The target was nitrogen regulatory protein P-II from Flavobacteriaceae: MKLLLITAVSDFEKEIKQLLKKVNVKSYSYNNVKGVSNTTTEELNSNWFGAEHIENDSVVFYVFVDKEKVDHFFEQVHLFNSKLDSVSKIHLASFNIEKHN

The starting binder was a 124-residue nanobody (VHH): QVQLQESGGGLVQAGGSLRLSCTTSGFTGPTIESSWFRQAPGEEREFVGAIRGSSGRTDYADSVKGRFTISRDNAKNTFYLQMNSLKTEDTAVYYCAKKQLIDDGGDFVVFTYWGQGTQVTVSS

The predicted pose of the binder on its target:
């Protein structure tokens, strides 16, 4: 079993739920947060004074998932992100769990 | 059913101001970008400016920078083009557009929806 940490702008909350459903993930928890990004290439390459500090309404998902689903979920997130022409991508990491119930 | 409807076009003297509105309805997925384009007779449709979905960042064509401002009111499902210091070369049909992320059976696609256009005429 692995832990997935998923972060994105809140606009993608429904889409993350659909991606989880597509890989047959039935349970998860999520909460609203503030996200900050200072590193977009367009912001760095524009004639702006310094990197713009963008604070956005964001969502974090916490997903306990069977390890065989992890690669499929990463692939689905990659496909989703490939369709975006913005810097507001779904961010994803998987973690090993030392102990779980 | 998705709809975009421009309003606020008309006749204005050079140096004047005008505010266009794009009222939208029926959109259920996230908006990637909301934008304005314009087309003068005999010319190709040209980009005017855009506001990015969640971030609210704006980008403008060089010809309108400093004179035009895009804003939005999400509670009213409306975004705007404030046009100041208008010139006769700003005369065109102005179109609003929304670039949307669409859920097609769990496969997401990007599609752009267009309004019908509103005439802006700048007289000298």
């Amino acid at each position: 079993m692995k832990l997935l940490l998923i972060t994105a702008v809140s606009d993608f909350e429904k889409e993350i739920k659909q991606l989880l459903k597509k890989v047959n993930v039935k349970s998860y928890s999520y909460n609203n947060v503030k996200g900050v990004s200072n590193t977009t290439t367009e912001e760095l390459n524009s004639n702006w004074f310094g990197a713009e500090h963008i604070e956005n309404d964001s969502v974090v998902f916490y997903v306990f998932v069977d390890k065989e689903k992890v690669d499929h979920f990463f692939e689905q997130v990659h496909l989703f992100n490939s369709k975006l022409d913005s810097v507001s991508k779904i961010h994803l990491a998987s973690f090993n769990i030392e102990k779980h119930n | 059913q998705v709809q975009l409807q421009e309003s606020g076009g008309g006749l204005v003297q050079a140096g004047g101001s005008l505010r266009l509105s794009c009222t939208t309805s029926g959109f259920t997925g996230p908006t990637i970008e909301s934008s304005w384009f314009r087309q003068a007779p005999g010319e190709e449709r040209e980009f005017v400016g855009a506001i990015r979905g969640s971030s609210g960042r704006t980008d403008y064509a060089d010809s309108v920078k400093g004179r035009f401002t895009i804003s939005r009111d999400n509670a009213k499902n409306t975004f705007y083009l404030q046009m100041n210091s208008l010139k006769t070369e700003d005369t065109a049909v102005y179109y609003c557009a929304k670039k949307q992320l669409i859920d097609d059976g769990g496969d997401f696609v990007v599609f752009t929806y267009w309004g019908q256009g509103t005439q802006v005429t700048v007289s000298s």

The target site combined hydrophobic residues (Phe12, Leu19, Phe80) with charged ones (Asp11, Glu15, Lys22, Lys83). Numbering is sequential along each chain and follows no antibody scheme. In the binder's CDR1, Pro30 lay against target Asp11, Phe12 and Glu15. In CDR2, Ser54 touched target Val9, and Arg57 formed a salt bridge with target Glu43. In CDR3, Leu101 met target Phe80, Asp107 paired with target Lys22, and Val110 rested on target Lys83. Binder Phe108 sat among target Glu15, Leu19 and Phe80, with a backbone hydrogen bond to Lys83.

All structures and binding changes were computed predictions, not measurements.

## Variant 1: positions 32 and 103

Predicted binding after mutation of Ile32 to Lys and Asp103 to Gln was worse than that of the starting design. Binder Ile32 had only grazed target Leu84 and Asp85, and Asp103 had grazed target Gln18. The variant could not be placed reliably, and such marginal contacts did not explain the loss.

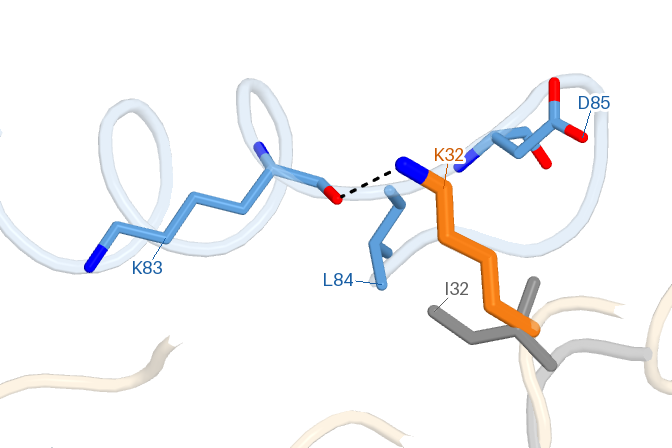
Ile32 to Lys is shown near target Lys83, Leu84 and Asp85, with the old side chain gray, the new one orange and target residues blue. Only one of the repeated predictions is pictured each time, with dashes for its possible hydrogen bonds; the description keeps to bonds found in a majority of the models.

## Variant 2: positions 99 and 108

The variant carrying Lys99 to Gln and Phe108 to Ile, modelled with the target, was seemingly a weaker binder. Its position was uncertain. Binder Lys99 had made no stable contact, so the likelier cause was removal of the ring that spanned target Glu15, Leu19 and Phe80.

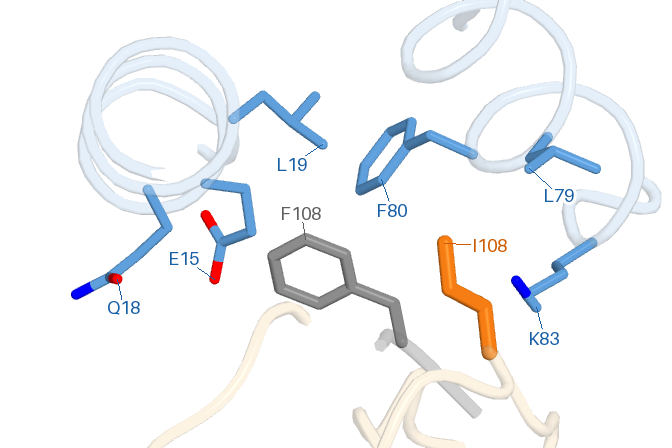
Phe108 to Ile is overlaid on the earlier pose, beside target Glu15, Leu19 and Phe80.

## Variant 3: position 103

Modelling suggested that, upon mutation of Asp103 to Trp, the binder gained affinity. The aspartate had scarcely reached target Gln18, whereas the tryptophan packed against it, probably because an indole offers much more surface. The binder also shifted: its Lys99 now formed a salt bridge with target Asp85, and its Leu101 met target Lys83 as well as Phe80. This variant became the working design.

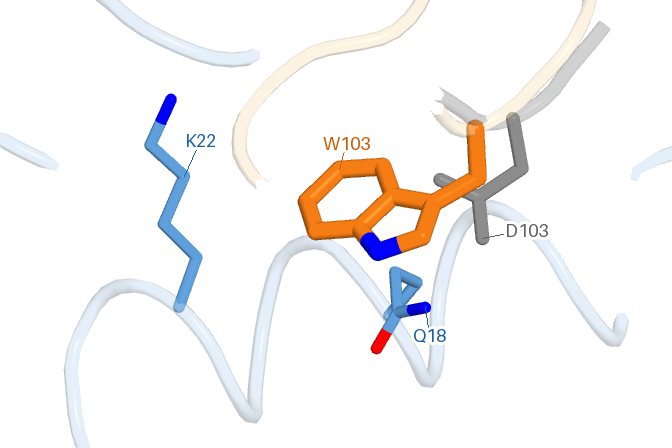
Asp103 to Trp is shown with target Gln18 and Lys22.

## Variant 4: positions 99, 101, 103 and 110

After Lys99 to Asn, Leu101 to Met, Trp103 to Asn and Val110 to Tyr, computed binding was far worse than that of the working design. No dependable pose emerged. The mutations removed the charge facing target Asp85 and the ring on Gln18 while altering the side chains against Phe80 and Lys83, and any of these changes could have contributed.

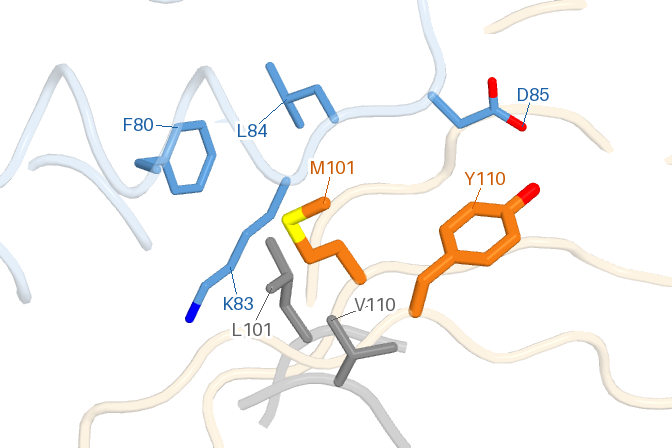
Leu101 to Met and Val110 to Tyr appear near target Phe80 and Lys83.

## Variant 5: positions 30 and 103

With Pro30 to Ile and Trp103 to Glu, the modelled variant appeared to be a much weaker binder. It had no clear placement. Binder Pro30 had contacted target Phe12 and Glu15. Returning position 103 to an acid plausibly forfeited the gain at target Gln18, although the two effects were not separated.

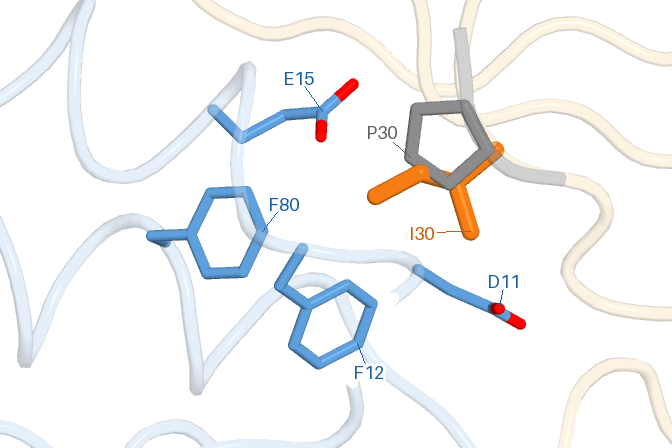
Pro30 to Ile is shown with target Asp11, Phe12 and Glu15.

## Variant 6: positions 30 and 100

Upon mutation of Pro30 to Leu and Gln100 to Ala, the binder was predicted to gain affinity. Leu30 kept the contact with target Phe12 but not Glu15, and binder Thr28 acquired a backbone hydrogen bond to target Lys14. Position 100 made no lasting contact before or after. Removing the rigid proline may have let CDR1 settle differently, though an indirect effect of Ala100 remained possible. Both mutations were kept.

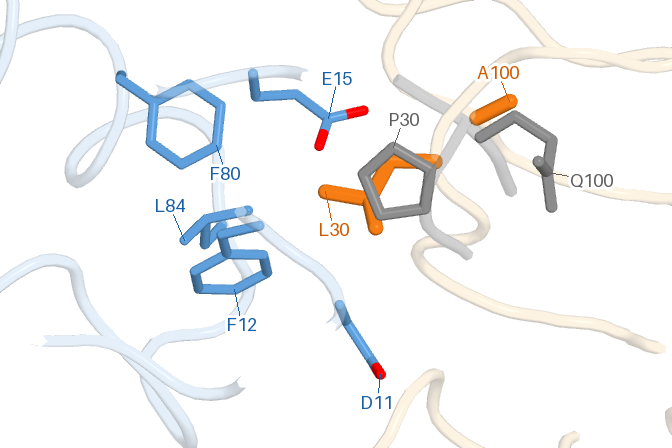
Pro30 to Leu and Gln100 to Ala are shown with target Phe12, Glu15 and Phe80.

## Variant 7: positions 54 and 110

Expected binding after Ser54 to Leu and Val110 to Ala was poorer than that of the working design. The serine had only brushed target Asp11 and Ser88, while the leucine packed against both and against Phe12. Ala110 lost the valine's light contact with target Lys83. Either that loss or a nonpolar group crowding target Asp11 may have outweighed the added packing.

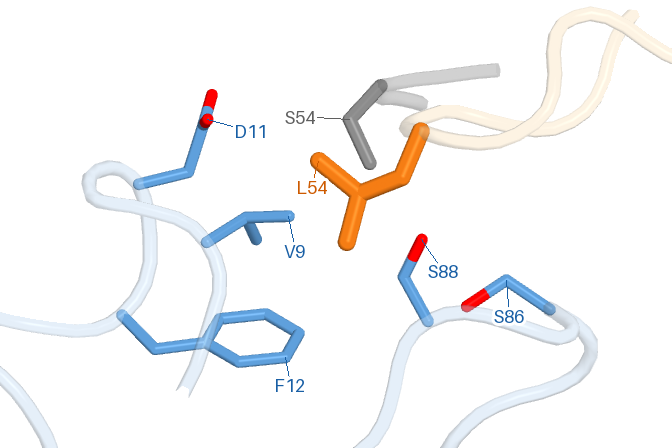
Ser54 to Leu appears beside target Asp11, Phe12 and Ser88.

## Variant 8: positions 32 and 101

The variant with Ile32 to Leu and Leu101 to Ile seemed a stronger binder in the modelled complex. Binder Ile32 had skimmed target Lys83 and Asp85, whereas Leu32 rested on target Leu84. Ile101 stayed against target Phe80 and Lys83. Elsewhere, binder Leu30 reached target Asp11, and Phe108 lost its backbone hydrogen bond to target Lys83. Both swaps changed only side-chain branching, which suggested a better fit of shape. They were carried forward together.

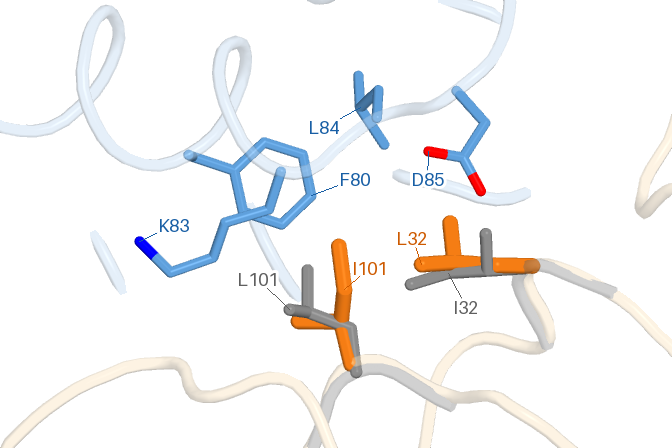
Leu101 to Ile and Ile32 to Leu are shown with target Phe80, Lys83 and Leu84.

## Variant 9: positions 101, 103, 108 and 110

Modelling indicated that Ile101 to Leu, Trp103 to Asp, Phe108 to Leu and Val110 to Arg together cost the binder much affinity. No reliable arrangement was found. The two aromatic rings had between them covered target Glu15, Gln18, Leu19, Lys22 and Phe80. Their removal was a plausible cause, as was repulsion between Arg110 and target Lys83.

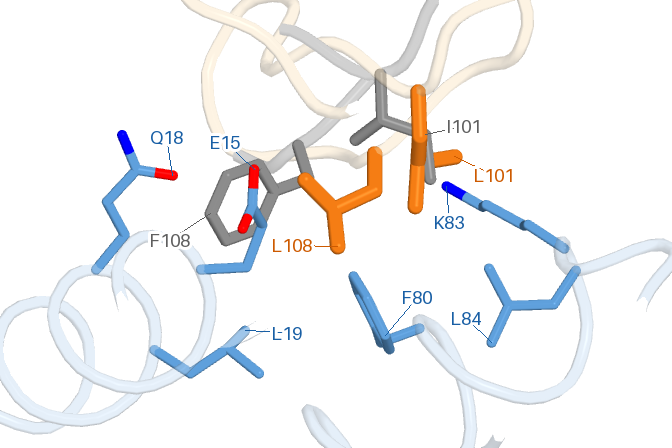
Phe108 to Leu and Ile101 to Leu appear with target Glu15, Leu19, Phe80 and Lys83.

## Variant 10: positions 28, 99, 106 and 108

Following Thr28 to Asp, Lys99 to Arg, Gly106 to Trp and Phe108 to Leu, predicted binding fell far below that of the working design. Asp28 exchanged a backbone hydrogen bond to target Lys14 for a salt bridge, while Arg99 and Trp106 preserved the links to target Asp85 and Lys22, respectively. Leu108 lost target Gln18 but regained the backbone bond to Lys83. Binder Leu30 and Arg52 added contacts with target Phe80 and Asp85. Apart from the shorter reach at position 108, the contacts offered little explanation.

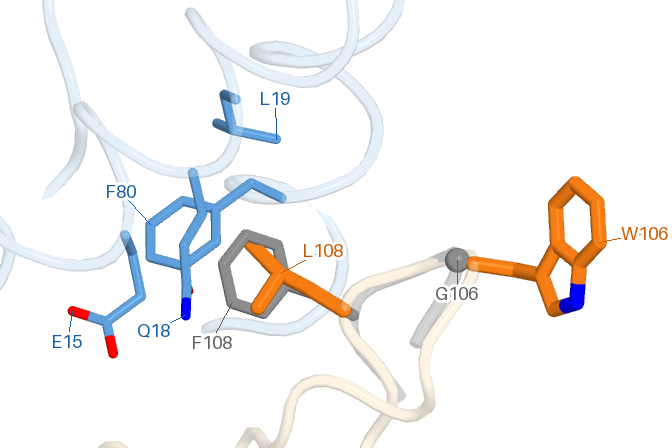
Phe108 to Leu and Gly106 to Trp are shown with target Glu15, Gln18, Leu19 and Phe80.

## Variant 11: positions 101 and 108

Modelled with the target, the variant bearing Ile101 to Thr and Phe108 to Leu looked a far weaker binder. Its pose was unresolved. Both original side chains had touched target Phe80, so a small polar threonine and a ringless leucine probably covered this hydrophobic patch poorly.

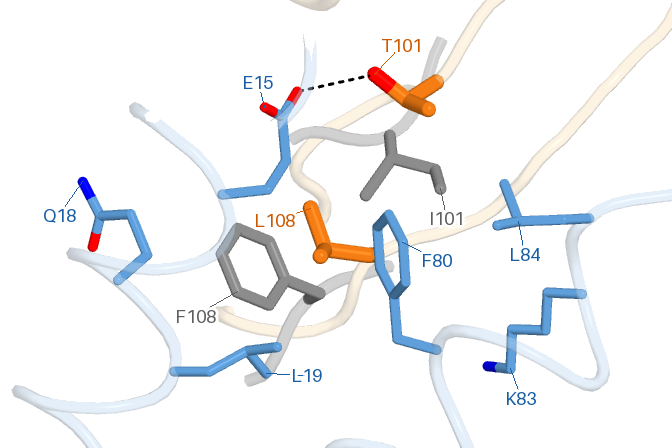
Phe108 to Leu and Ile101 to Thr appear near target Leu19, Phe80 and Lys83.

## Variant 12: positions 107 and 110

Upon mutation of Asp107 to Trp and Val110 to Ser, the binder showed a large loss of computed affinity. It could not be positioned with confidence. Tryptophan cannot replace the aspartate's salt bridge to target Lys22, and serine offers little nonpolar surface to the aliphatic stem of target Lys83. Either change may have been responsible.

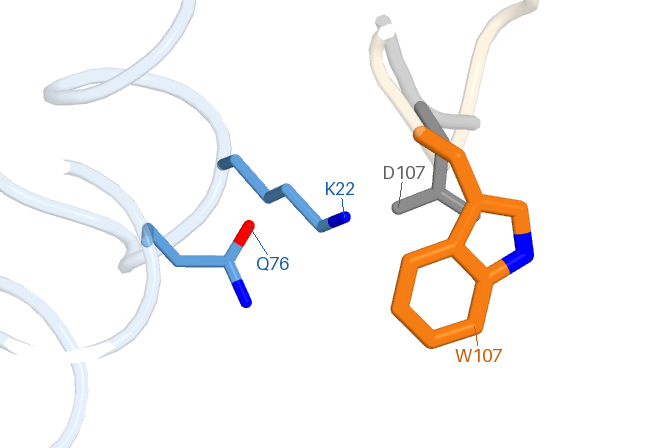
Asp107 to Trp is overlaid on the earlier pose, near target Lys22 and Gln76.

## Variant 13: positions 30 and 101

Binding after Leu30 to Arg and Ile101 to Lys was predicted to be much worse than that of the working design. No trustworthy complex resulted. Binder Leu30 had lain against target Asp11, Phe12 and Glu15, and Ile101 against target Phe80 and Lys83. Burying charges beside the two phenylalanines was probably costly, despite the acids near position 30.

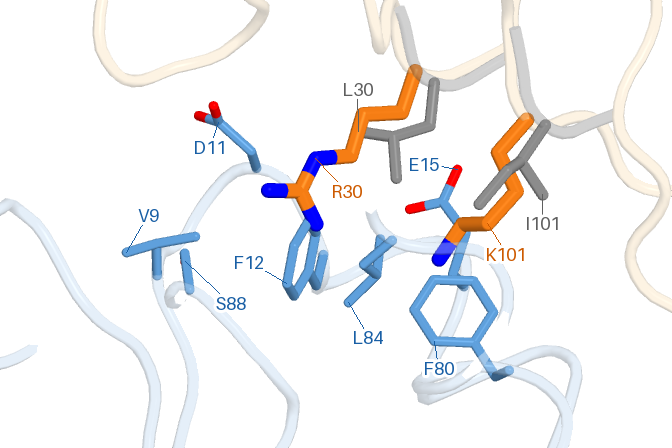
Leu30 to Arg and Ile101 to Lys are overlaid on the earlier pose, with target Asp11, Phe12, Glu15 and Phe80.

## Variant 14: positions 29 and 106

The modelled variant with Gly29 to Arg and Gly106 to His was apparently a weaker binder. Gly29 had lightly touched target Lys14 and Glu15, whereas Arg29 formed a salt bridge with target Asp11. His106 kept the backbone hydrogen bond to target Lys22. The binder shifted, gaining CDR2 contacts with target Asp85 and Ser86 but losing those of Thr28 with target Lys14 and Leu30 with target Asp11. The new ion pair seemingly did not repay this rearrangement.

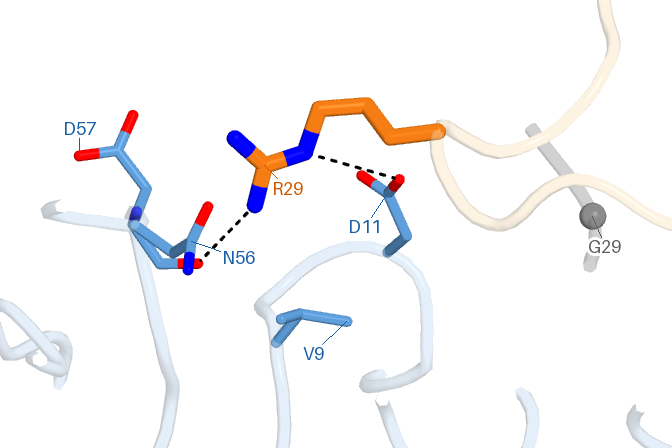
Gly29 to Arg is shown near target Val9 and Asp11, with the previous binder overlaid on the new pose.

## Variant 15: position 29

Modelling suggested that Gly29 to Tyr sharply reduced affinity. The tyrosine lay against target Phe12 and hydrogen-bonded to Glu15, but binder Thr28 and Leu30 again lost their respective contacts with target Lys14 and Asp11. In this sequence context, replacing a flexible glycine with a bulky ring may have disturbed CDR1.

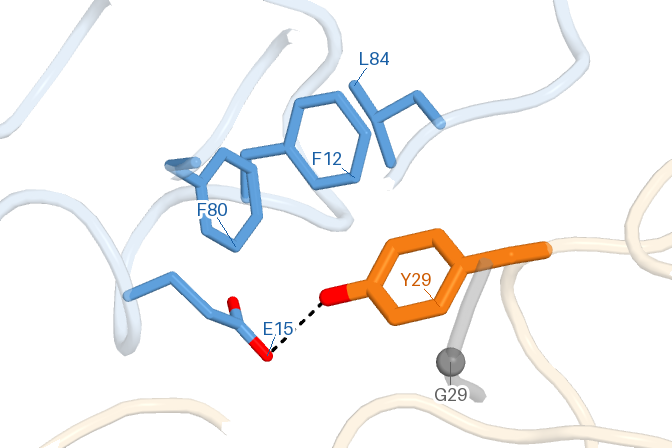
Gly29 to Tyr is shown near target Phe12 and Glu15, with the previous binder overlaid on the new pose.

## Variant 16: positions 29, 30, 54 and 104

After Gly29 to Tyr, Leu30 to Val, Ser54 to Gly and Asp104 to Glu, predicted binding was better than that of the working design. This time Tyr29 lay along target Lys14 and Glu15 and hydrogen-bonded to Gln18. Val30 gave up target Asp11, retained Phe12 and Glu15, and added a backbone hydrogen bond to Glu15. Binder Thr28 lost its bond to target Lys14, and neither Gly54 nor Glu104 made a persistent contact.

The smaller valine may have let the tyrosine sit differently than it had beside leucine, although indirect contributions from positions 54 and 104 were not excluded. All four mutations were kept.

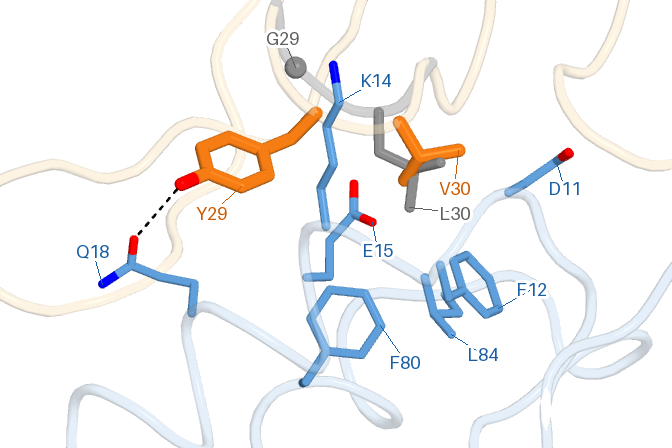
Leu30 to Val and Gly29 to Tyr appear with target Phe12, Lys14, Glu15 and Gln18.

## Variant 17: positions 29, 32, 52 and 106

The variant combining Tyr29 to Asn, Leu32 to Ile, Arg52 to Pro and Gly106 to Lys was modelled as a far weaker binder. Its placement was uncertain. Binder Leu32 and Arg52 had made only glancing contacts along target Lys83 to Asp85. Possible causes included loss of the tyrosine ring, a proline constraining CDR2, and a new positive charge beside target Lys22.

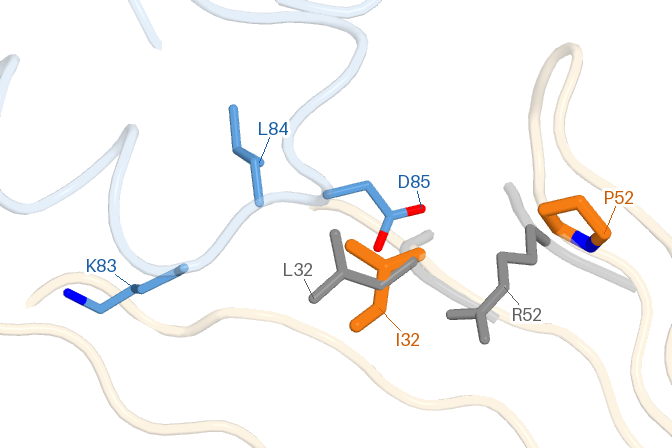
Leu32 to Ile and Arg52 to Pro are overlaid on the earlier pose, near target Lys83, Leu84 and Asp85.

## Final design and target preferences

The best design overall was variant 16: QVQLQESGGGLVQAGGSLRLSCTTSGFTYVTLESSWFRQAPGEEREFVGAIRGGSGRTDYADSVKGRFTISRDNAKNTFYLQMNSLKTEDTAVYYCAKKAIIWEGGDFVVFTYWGQGTQVTVSS

It carried Gly29 to Tyr, Pro30 to Val, Ile32 to Leu, Ser54 to Gly, Gln100 to Ala, Leu101 to Ile, Asp103 to Trp and Asp104 to Glu. Its predicted binding was far better than that of the starting design, with moderate confidence in the interface.

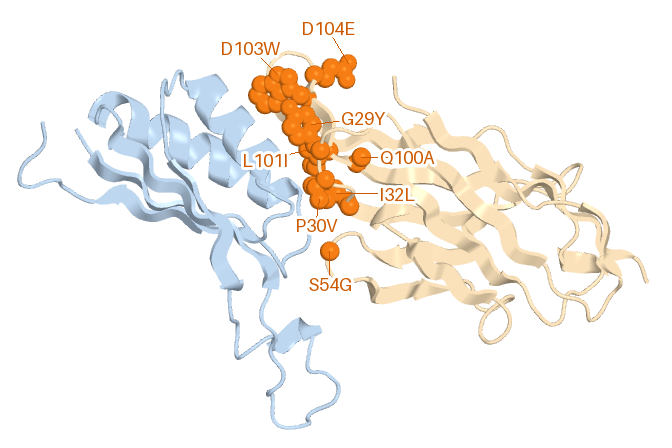
The final complex shows the target in pale blue and the binder in pale orange, with side chains that differ from the start as orange spheres.

The predictions favored a binder that covered the target's helical face with CDR3 and CDR1. In CDR3, this meant aromatic Trp103 on target Gln18 and Lys22, aromatic Phe108 across target Glu15, Gln18, Leu19 and Phe80, and aliphatic Ile101 on target Phe80 and Lys83. Nonpolar Val110 also met target Lys83, while acidic Asp107 and a backbone bond from Gly106 held target Lys22. Of these, only the benefit of Trp103 was isolated by a single mutation. In CDR1, the predictions favored a compact hydrophobic residue at position 30 against target Phe12, and Tyr29 along target Lys14 and Glu15, but the tyrosine only within the combination that included Val30.

The predictions disfavored combinations that removed the rings at binder positions 103 or 108, removed the acid at 107, made 101 polar, shrank 110, or put positive charge at 29, 30, 101, 106 or 110. Extra contacts alone did not ensure better predicted binding, particularly when they displaced existing CDR1 contacts.